The target is a hemerythrin family protein from Betaproteobacteria. Its binding site is a largely helical surface where charged side chains lie among hydrophobic ones, and the binder is an antibody Fv.

Target sequence: MSMMEWNDNLVLGHSRIDADHKRLVGLINQLSDAMAGGKGKNVCGHVLDELIAYTRTHFAMEEQLMATHRYARALDHKTEHAKLVEEVLDFKSKYDAGTVTLSVSLLRFLVEWLTHHILESDKDLAQAIPPG

Starting design: VH: EVQLVESGGGLVKPGGSLKLSCTASGFTFSDYYMSWVRQTPEKRLEWVAFIRYGGSYGYYPDTVKGRFTISRDNAENTLYLQMSSLKSEDTAIYYCARRKGLRFEYWGLGTTLTVSS VL: DIQMTQSPSSLSASLGGRVTITCKASQDVNSMLAWYQHKPGKGPRLLIHYADELQPGIPSRFSGSGSGRDYSFSISNLEPEDVATYYCLQTFRGKSFGAGTKLELK

The two are predicted to dock like this:
């Protein structure tokens, strides 16, 4: 059973944004599967690195769209991006140092954050710009 | 200890206006989304508005959109709700709440608005 | 909009007993459901989020369960301080509270 199910309720109608969100859902599920499969710290850490890297790439793409289209709410949206990145990088640093472990609570945090970001923040953005 | 203290409630006639305030302490105010949630006389809870970190834009349900404006002053650690074109159904206890993720994590004690002829 | 049907609207139970409150959503809310306790003269208190995750400092006699559209909240070993109104909140799409359940002691 996937940690986060991709479905039509998450589709915003912008091709690049939707593709990136689908990839992020897939990466959250890969992390969940690695944890459930008892994979070692290095394998789970690698999946976490890939998730973080893709998240940053996705945020950069959205920030470019916001700049291109002079999105009125860009400052608050960028702040939301920066706060997640700060939080996940802090977690990764502690994870690499061995002071925290991956948990279901982290996965639930990521699912909840991504759901909010899609259905509130990115929906607002997607409605303000042409379909991609 | 997180503290949220609402003020500015009172009795207003239909069509009138009122501004609520909420003073925050015990946390870095600018790091959080803030919100207003109200409790009607029927004891129902309804979210009314939320505002992001920088305070550029408010977000509202259709029931109050166009009539209510949420704002924040991060230098004064204060959240505001400007209400206009008030209706009897706006009668409620209004709570200031700190958002964490999608949830209303900490709430004030509330301030009461009564809209009555 | 997602409607939450909370039941019962009120209930009465004995000290040390167990009660269960339910919320049914009009649509799947993907476990993005919270439970609040509200006492007169105070602001609501968050007890449970993500359907079953207790907030720090909340006693383990409070519990939540459910998925999809159907959620339950239980209090075991009832204490006098549990007299309150309890609300569910879905946060998957918009924000919708249940109508509340008033808990009284016999």
């Amino acid at each position: 059973m996937s940690m986060m199910e991709w479905n039509d309720n998450l589709v915003l109608g912008h091709s690049r944004i939707d593709a990136d969100h689908k990839r992020l859902v897939g990466l959250i599920n890969q992390l969940s599967d690695a944890m459930a499969g008892g994979k070692g710290k290095n394998v789970c850490g690698h999946v976490l690195d890939e998730l973080i890297a893709y998240t940053r790439t996705h945020f950069a793409m959205e920030e470019q769209l916001m700049a291109t289209h002079r999105y009125a709410r860009a400052l608050d949206h960028k702040t939301e991006h920066a706060k997640l990145v700060e939080e996940v990088l802090d977690f990764k640093s502690k994870y690499d140092a061995g002071t925290v472990t991956l948990s279901v609570s982290l996965l639930r945090f990521l699912v909840e954050w991504l759901t909010h970001h899609i259905l509130e923040s990115d929906k607002d953005l997607a409605q303000a710009i042409p379909p991609g | 200890e997180v503290q949220l203290v609402e003020s500015g409630g009172g009795l207003v006639k239909p069509g009138g206006s009122l501004k609520l305030s909420c003073t925050a302490s015990g946390f870095t105010f600018s790091d959080y989304y803030m919100s207003w949630v109200r409790q009607t006389p029927e004891k129902r809870l309804e979210w009314v508005a939320f505002i992001r970190y920088g305070g550029s834009y408010g977000y509202y349900p259709d029931t109050v959109k166009g009539r209510f404006t949420i704002s924040r002053d991060n230098a004064e650690n204060t959240l505001y709700l400007q209400m206009s074109s008030l209706k009897s159904e706006d009668t409620a206890i209004y709570y200031c709440a700190r958002r964490k993720g999608l949830r209303f994590e900490y709430w004030g004690l509330g301030t009461t608005l009564t809209v009555s002829s | 909009d997602i409607q939450m049907t909370q039941s019962p609207s009120s209930l009465s139970a004995s000290l040390g007993g167990r009660v269960t409150i339910t919320c049914k959503a009009s649509q799947d809310v993907n476990s993005m459901l919270a439970w609040y306790q509200h006492k007169p003269g105070k602001g609501p208190r968050l007890l449970i989020h993500y359907a079953d995750e207790l907030q720090p400092g909340i006693p383990s006699r409070f519990s939540g369960s459910g998925s999809g559209r159907d959620y339950s909240f239980s209090i075991s070993n009832l204490e006098p301080e549990d007299v309150a109104t309890y609300y569910c909140l879905q946060t998957f799409r918009g924000k919708s509270f249940g109508a509340g359940t008033k808990l009284e002691l016999k």

Every verdict on binding comes from a prediction about the interface, and the structures too are computed rather than measured. Binder residues carry H: (heavy) or L: (light) and are numbered sequentially along each chain. Target residues have no prefix.

The first mutant makes the swaps L:E53Y and L:R93N, and its predicted binding is weaker than that of the starting design. Tyrosine rests against S105 but gives up the glutamate's hydrogen bond to it and the salt bridge with R108. Asparagine loses the arginine's hydrogen bond to N9. Either loss may matter, and the starting design remains the current lead.

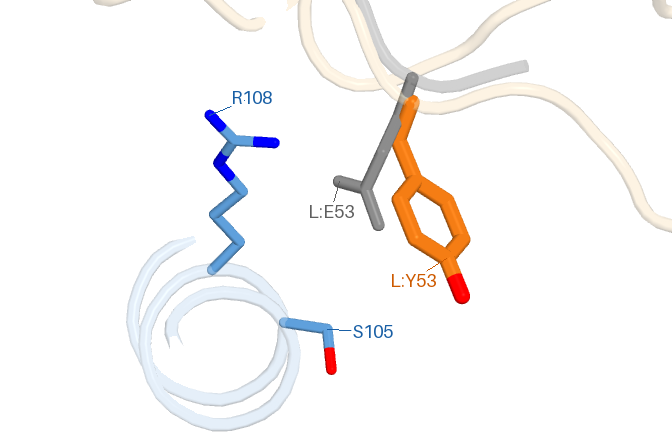
L:E53Y beside S105 and R108, with the old side chain in gray, the new one in orange and target residues in blue. Here and below, any dashes link polar atoms that lie close in one sampled model; the description keeps to bonds found in a majority of the models.

H:L102K with L:Y50D is computed to be strongly unfavorable. In the current lead, the CDR-H3 leucine lies against E112 and H116, and the CDR-L2 tyrosine against R108. The mutant cannot be placed reliably, so we can only suspect that charges substitute poorly for this packing.

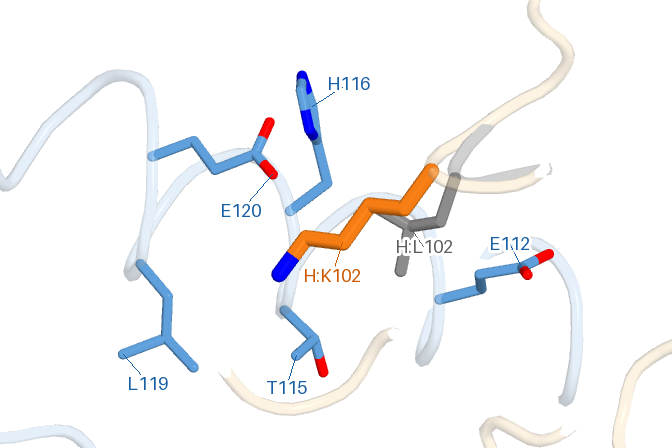
H:L102K laid onto the current lead's pose, near E112, T115, H116, L119 and E120.

Combining H:R99Y and L:E53Q puts the design far behind in the prediction. The CDR-H3 arginine hydrogen-bonds to H116 and pairs with E120, while the CDR-L2 glutamate pairs with R108. No dependable structure emerges, but neutral replacements cannot form either salt bridge, a plausible cause.

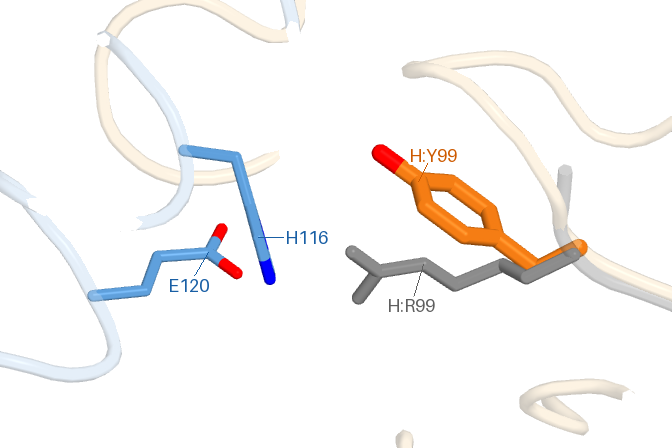
H:R99Y laid onto the current lead's pose, beside H116 and E120.

With H:Y53K and L:Y50W, predicted binding is weaker. Tryptophan keeps the contact with R108 and adds V111. In CDR-H2, however, a ring spanning T79, E80 and K83 gives way to a lysine that only grazes K83, and the salt bridge from H:D31 to K83 disappears. These losses may outweigh the added packing.

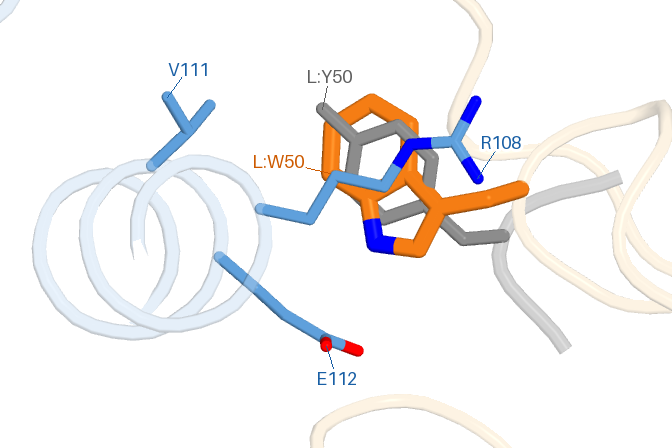
L:Y50W with R108, V111 and E112.

H:Y59E plus L:F92Q leaves the prediction about level. Glutamate abandons the tyrosine's contact with R73, and glutamine in CDR-L3 scarcely reaches T115, where phenylalanine sits snugly. New contacts from H:S56 to R73 and D76 may compensate. Neither swap is kept.

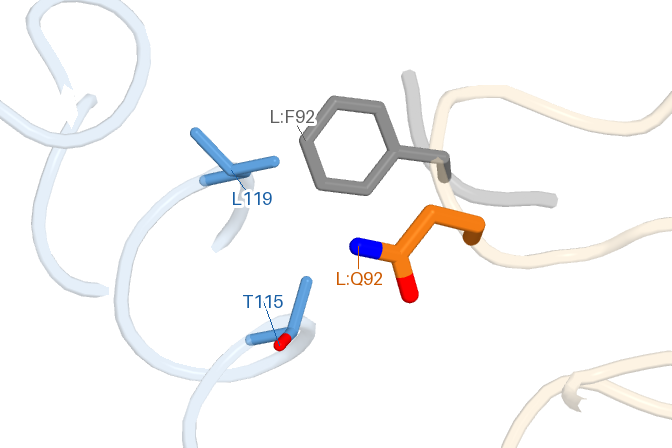
L:F92Q beside T115 and L119.

The mutant bearing L:M32K and L:E53Y comes out behind in the prediction. The CDR-L1 methionine touches V111 and T115, whereas lysine retains only T115. Tyrosine hydrogen-bonds to S105 this time and leans on R108, but cannot pair with its charge. Both mutants containing L:E53Y fare worse, which suggests that the salt bridge matters, though neither isolates it.

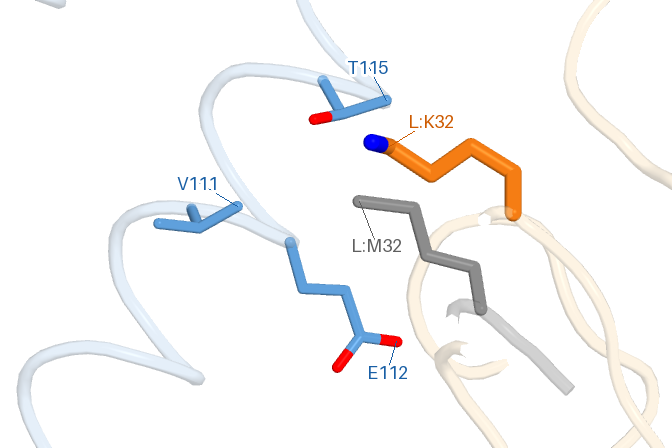
L:M32K with V111, E112 and T115.

Pairing H:Y33E with L:M32L makes little difference to predicted binding. In CDR-H1, glutamate exchanges the tyrosine's hydrogen bond to E80 for one to H116, while bringing its negative charge close to that of E80. Leucine keeps the methionine's contact with T115 and trades V111 for E112. Gains and costs may cancel, and the current lead stands.

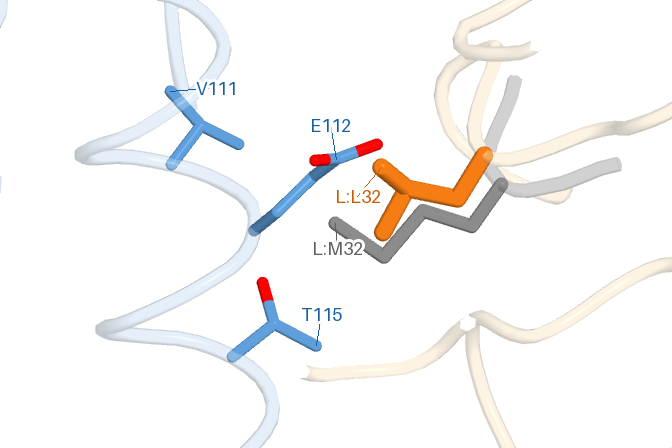
L:M32L with V111, E112 and T115.

H:S56M together with L:R93Q is computed to be roughly neutral. The CDR-H2 serine only brushes D76, while methionine settles against L75. In CDR-L3, glutamine contacts L119 in place of the arginine's hydrogen bond to N9. The exchange appears even, and neither swap is carried forward.

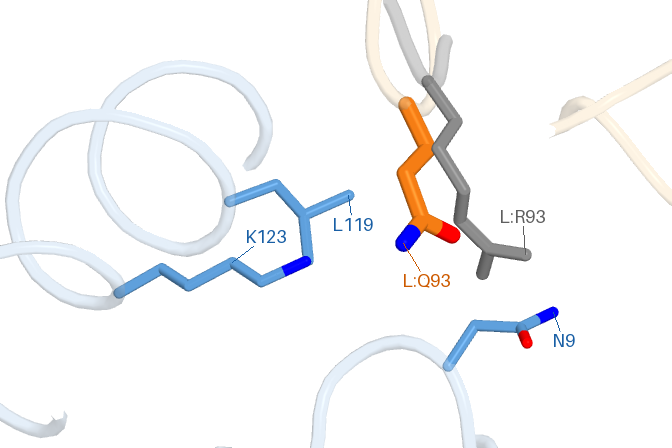
L:R93Q among N9, L119 and K123.

For H:Y57N and H:R99K, predicted binding is about unchanged. Asparagine stays against R73 but loses the tyrosine's hold on A72. Lysine preserves the salt bridge with E120 without the arginine's hydrogen bond to H116, hinting that charge is what counts here, although new polar contacts from H:R52 could mask a cost. The current lead stays.

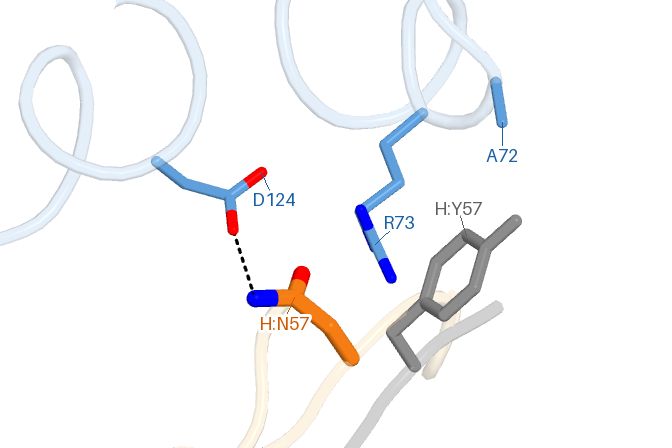
H:Y57N near A72, R73 and D124.

The swaps H:Y57Q and H:L102H give much weaker predicted binding. They replace the tyrosine on A72 and R73 and the leucine on E112 and H116, and the resulting complex is too uncertain to interpret. Since the previous mutant tolerates losing that tyrosine, suspicion falls on the polar histidine ring in place of leucine.

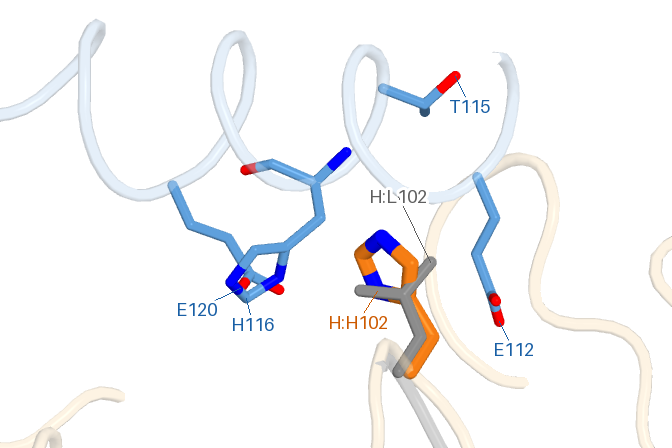
H:L102H with E112, T115, H116 and E120.

The mutant with H:Y33E and H:G101L comes out ahead in the prediction. Glycine makes no stable contact, but leucine extends from CDR-H3 onto F109, E112 and W113. Glutamate again bonds to H116 instead of E80. Because H:Y33E also appears in a neutral mutant, covering the aromatic patch with leucine is the likelier source of the gain, though that swap is never tested alone. Both swaps enter the current lead.

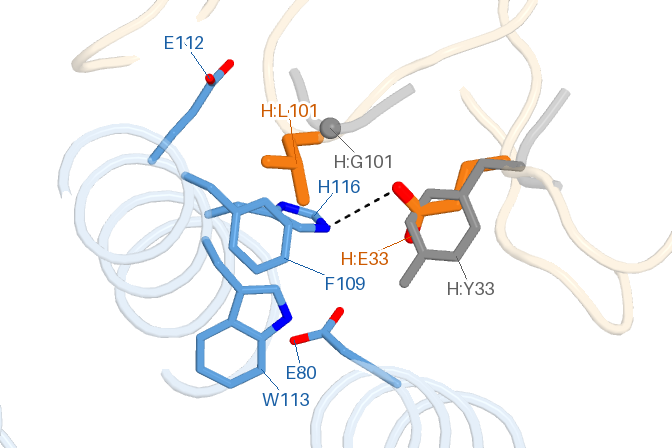
H:G101L and H:Y33E with E80, F109, E112, W113 and H116.

On this new background, H:R52G with L:Y50L is computed to be highly unfavorable. The CDR-H2 arginine lies along D76, pairs with E80 and hydrogen-bonds to S121, while glycine hardly reaches D76. Leucine keeps the tyrosine's contact with R108 and exchanges V111 for E112. Losing the arginine probably dominates, perhaps partly because its charge eases repulsion between H:E33 and E80.

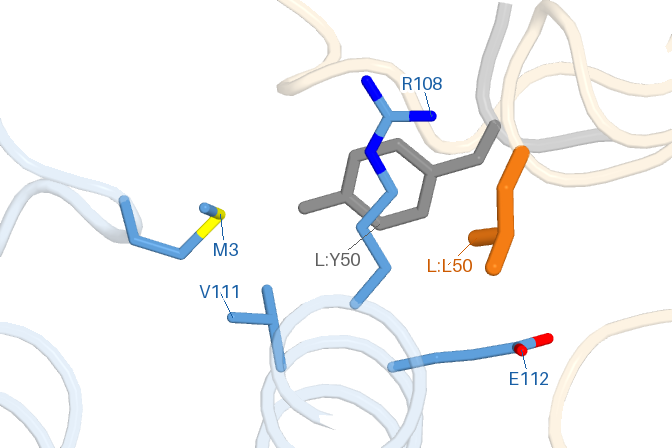
L:Y50L near M3, R108, V111 and E112.

Predicted binding is stronger with L:M32L and L:R93L. L:L32 touches E112 and T115, where methionine touches V111 and E112. L:L93 stays against N9 without the arginine's hydrogen bond, and removes a positive charge near K123. Relief of that repulsion may help, but the earlier mutant with L:R93Q also removes the charge and is neutral, so the contacts do not settle the cause. This mutant becomes the current lead.

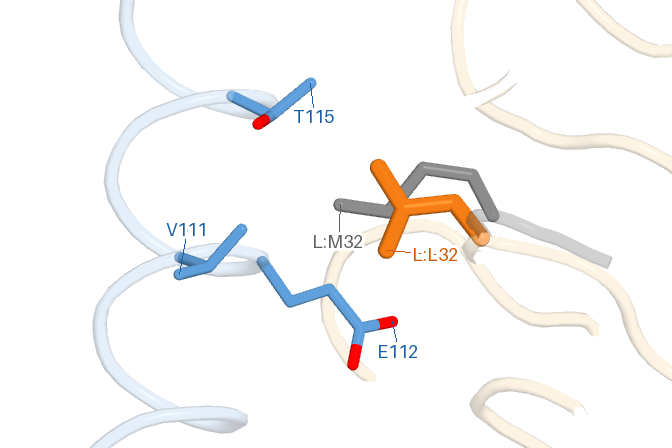
L:M32L alongside V111, E112 and T115.

Adding H:Y53I and H:L102D is computed to be unfavorable. Isoleucine keeps T79 and K83 but loses the tyrosine's contact with E80. Aspartate forfeits the leucine's packing across E112, T115, H116 and E120 and sets a negative charge beside E120, which probably accounts for much of the decline.

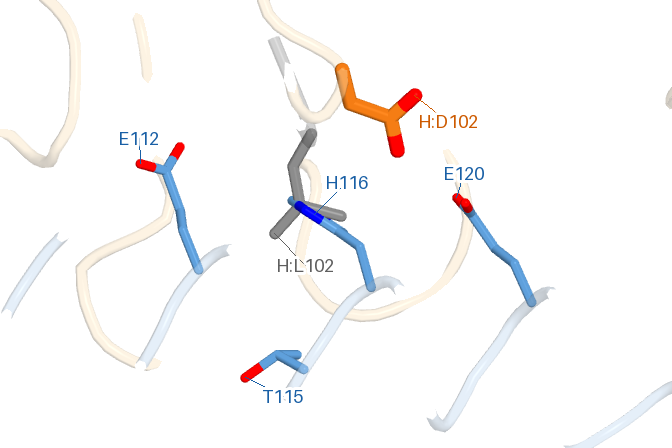
H:L102D with E112, T115, H116 and E120.

H:Y53H with H:Y57D roughly ties with the current lead in the prediction. Histidine holds K83 but lets go of T79 and E80. Aspartate loses the tyrosine's contact with A72 and forms a salt bridge with R73, which may offset the reduced packing. These swaps are not adopted.

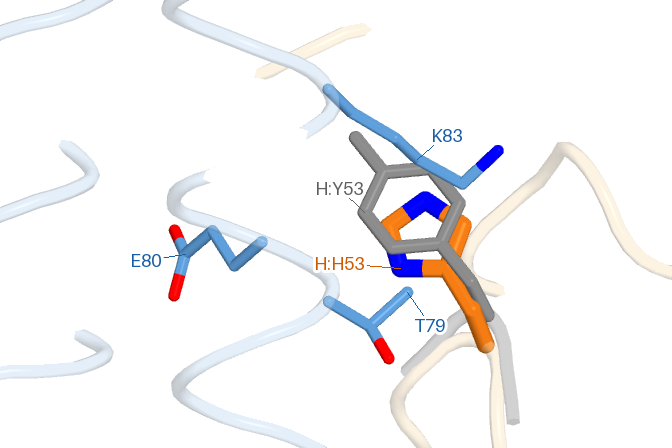
H:Y53H beside T79, E80 and K83.

The best design overall carries H:Y33E, H:G101L, L:M32L and L:R93L, and its predicted binding is far stronger than that of the starting design.

Final design: VH: EVQLVESGGGLVKPGGSLKLSCTASGFTFSDYEMSWVRQTPEKRLEWVAFIRYGGSYGYYPDTVKGRFTISRDNAENTLYLQMSSLKSEDTAIYYCARRKLLRFEYWGLGTTLTVSS VL: DIQMTQSPSSLSASLGGRVTITCKASQDVNSLLAWYQHKPGKGPRLLIHYADELQPGIPSRFSGSGSGRDYSFSISNLEPEDVATYYCLQTFLGKSFGAGTKLELK

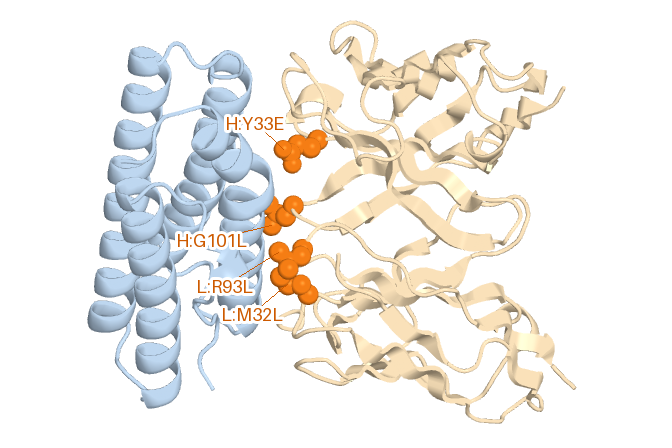
The final complex, with the target in pale blue, the binder in pale orange and the side chains changed from the start as orange spheres.

Against this target, the predictions favor a hydrophobic center surrounded by complementary charges. At the center, H:L101 covers F109 and W113, and H:L102 lies across E112, T115 and H116. L:L32, L:Y50 and L:L93 extend the packing along the light chain. Around them, the favored design offers positive side chains to the target's acids, with H:R52 at E80, H:R99 and L:K95 at E120, and H:R103 at E112. Negative side chains meet its bases, with L:D52 and L:E53 at R108 and H:D31 at K83. Several of these pairings are modelled but never varied.

The positions facing R73, H:57 and H:59, appear tolerant of polar or acidic replacements. Since all swaps come in pairs, individual assignments remain inferences, but the predictions argue against a charged or polar residue at H:102, removing the side chain at H:52, and neutralizing H:99 or L:53.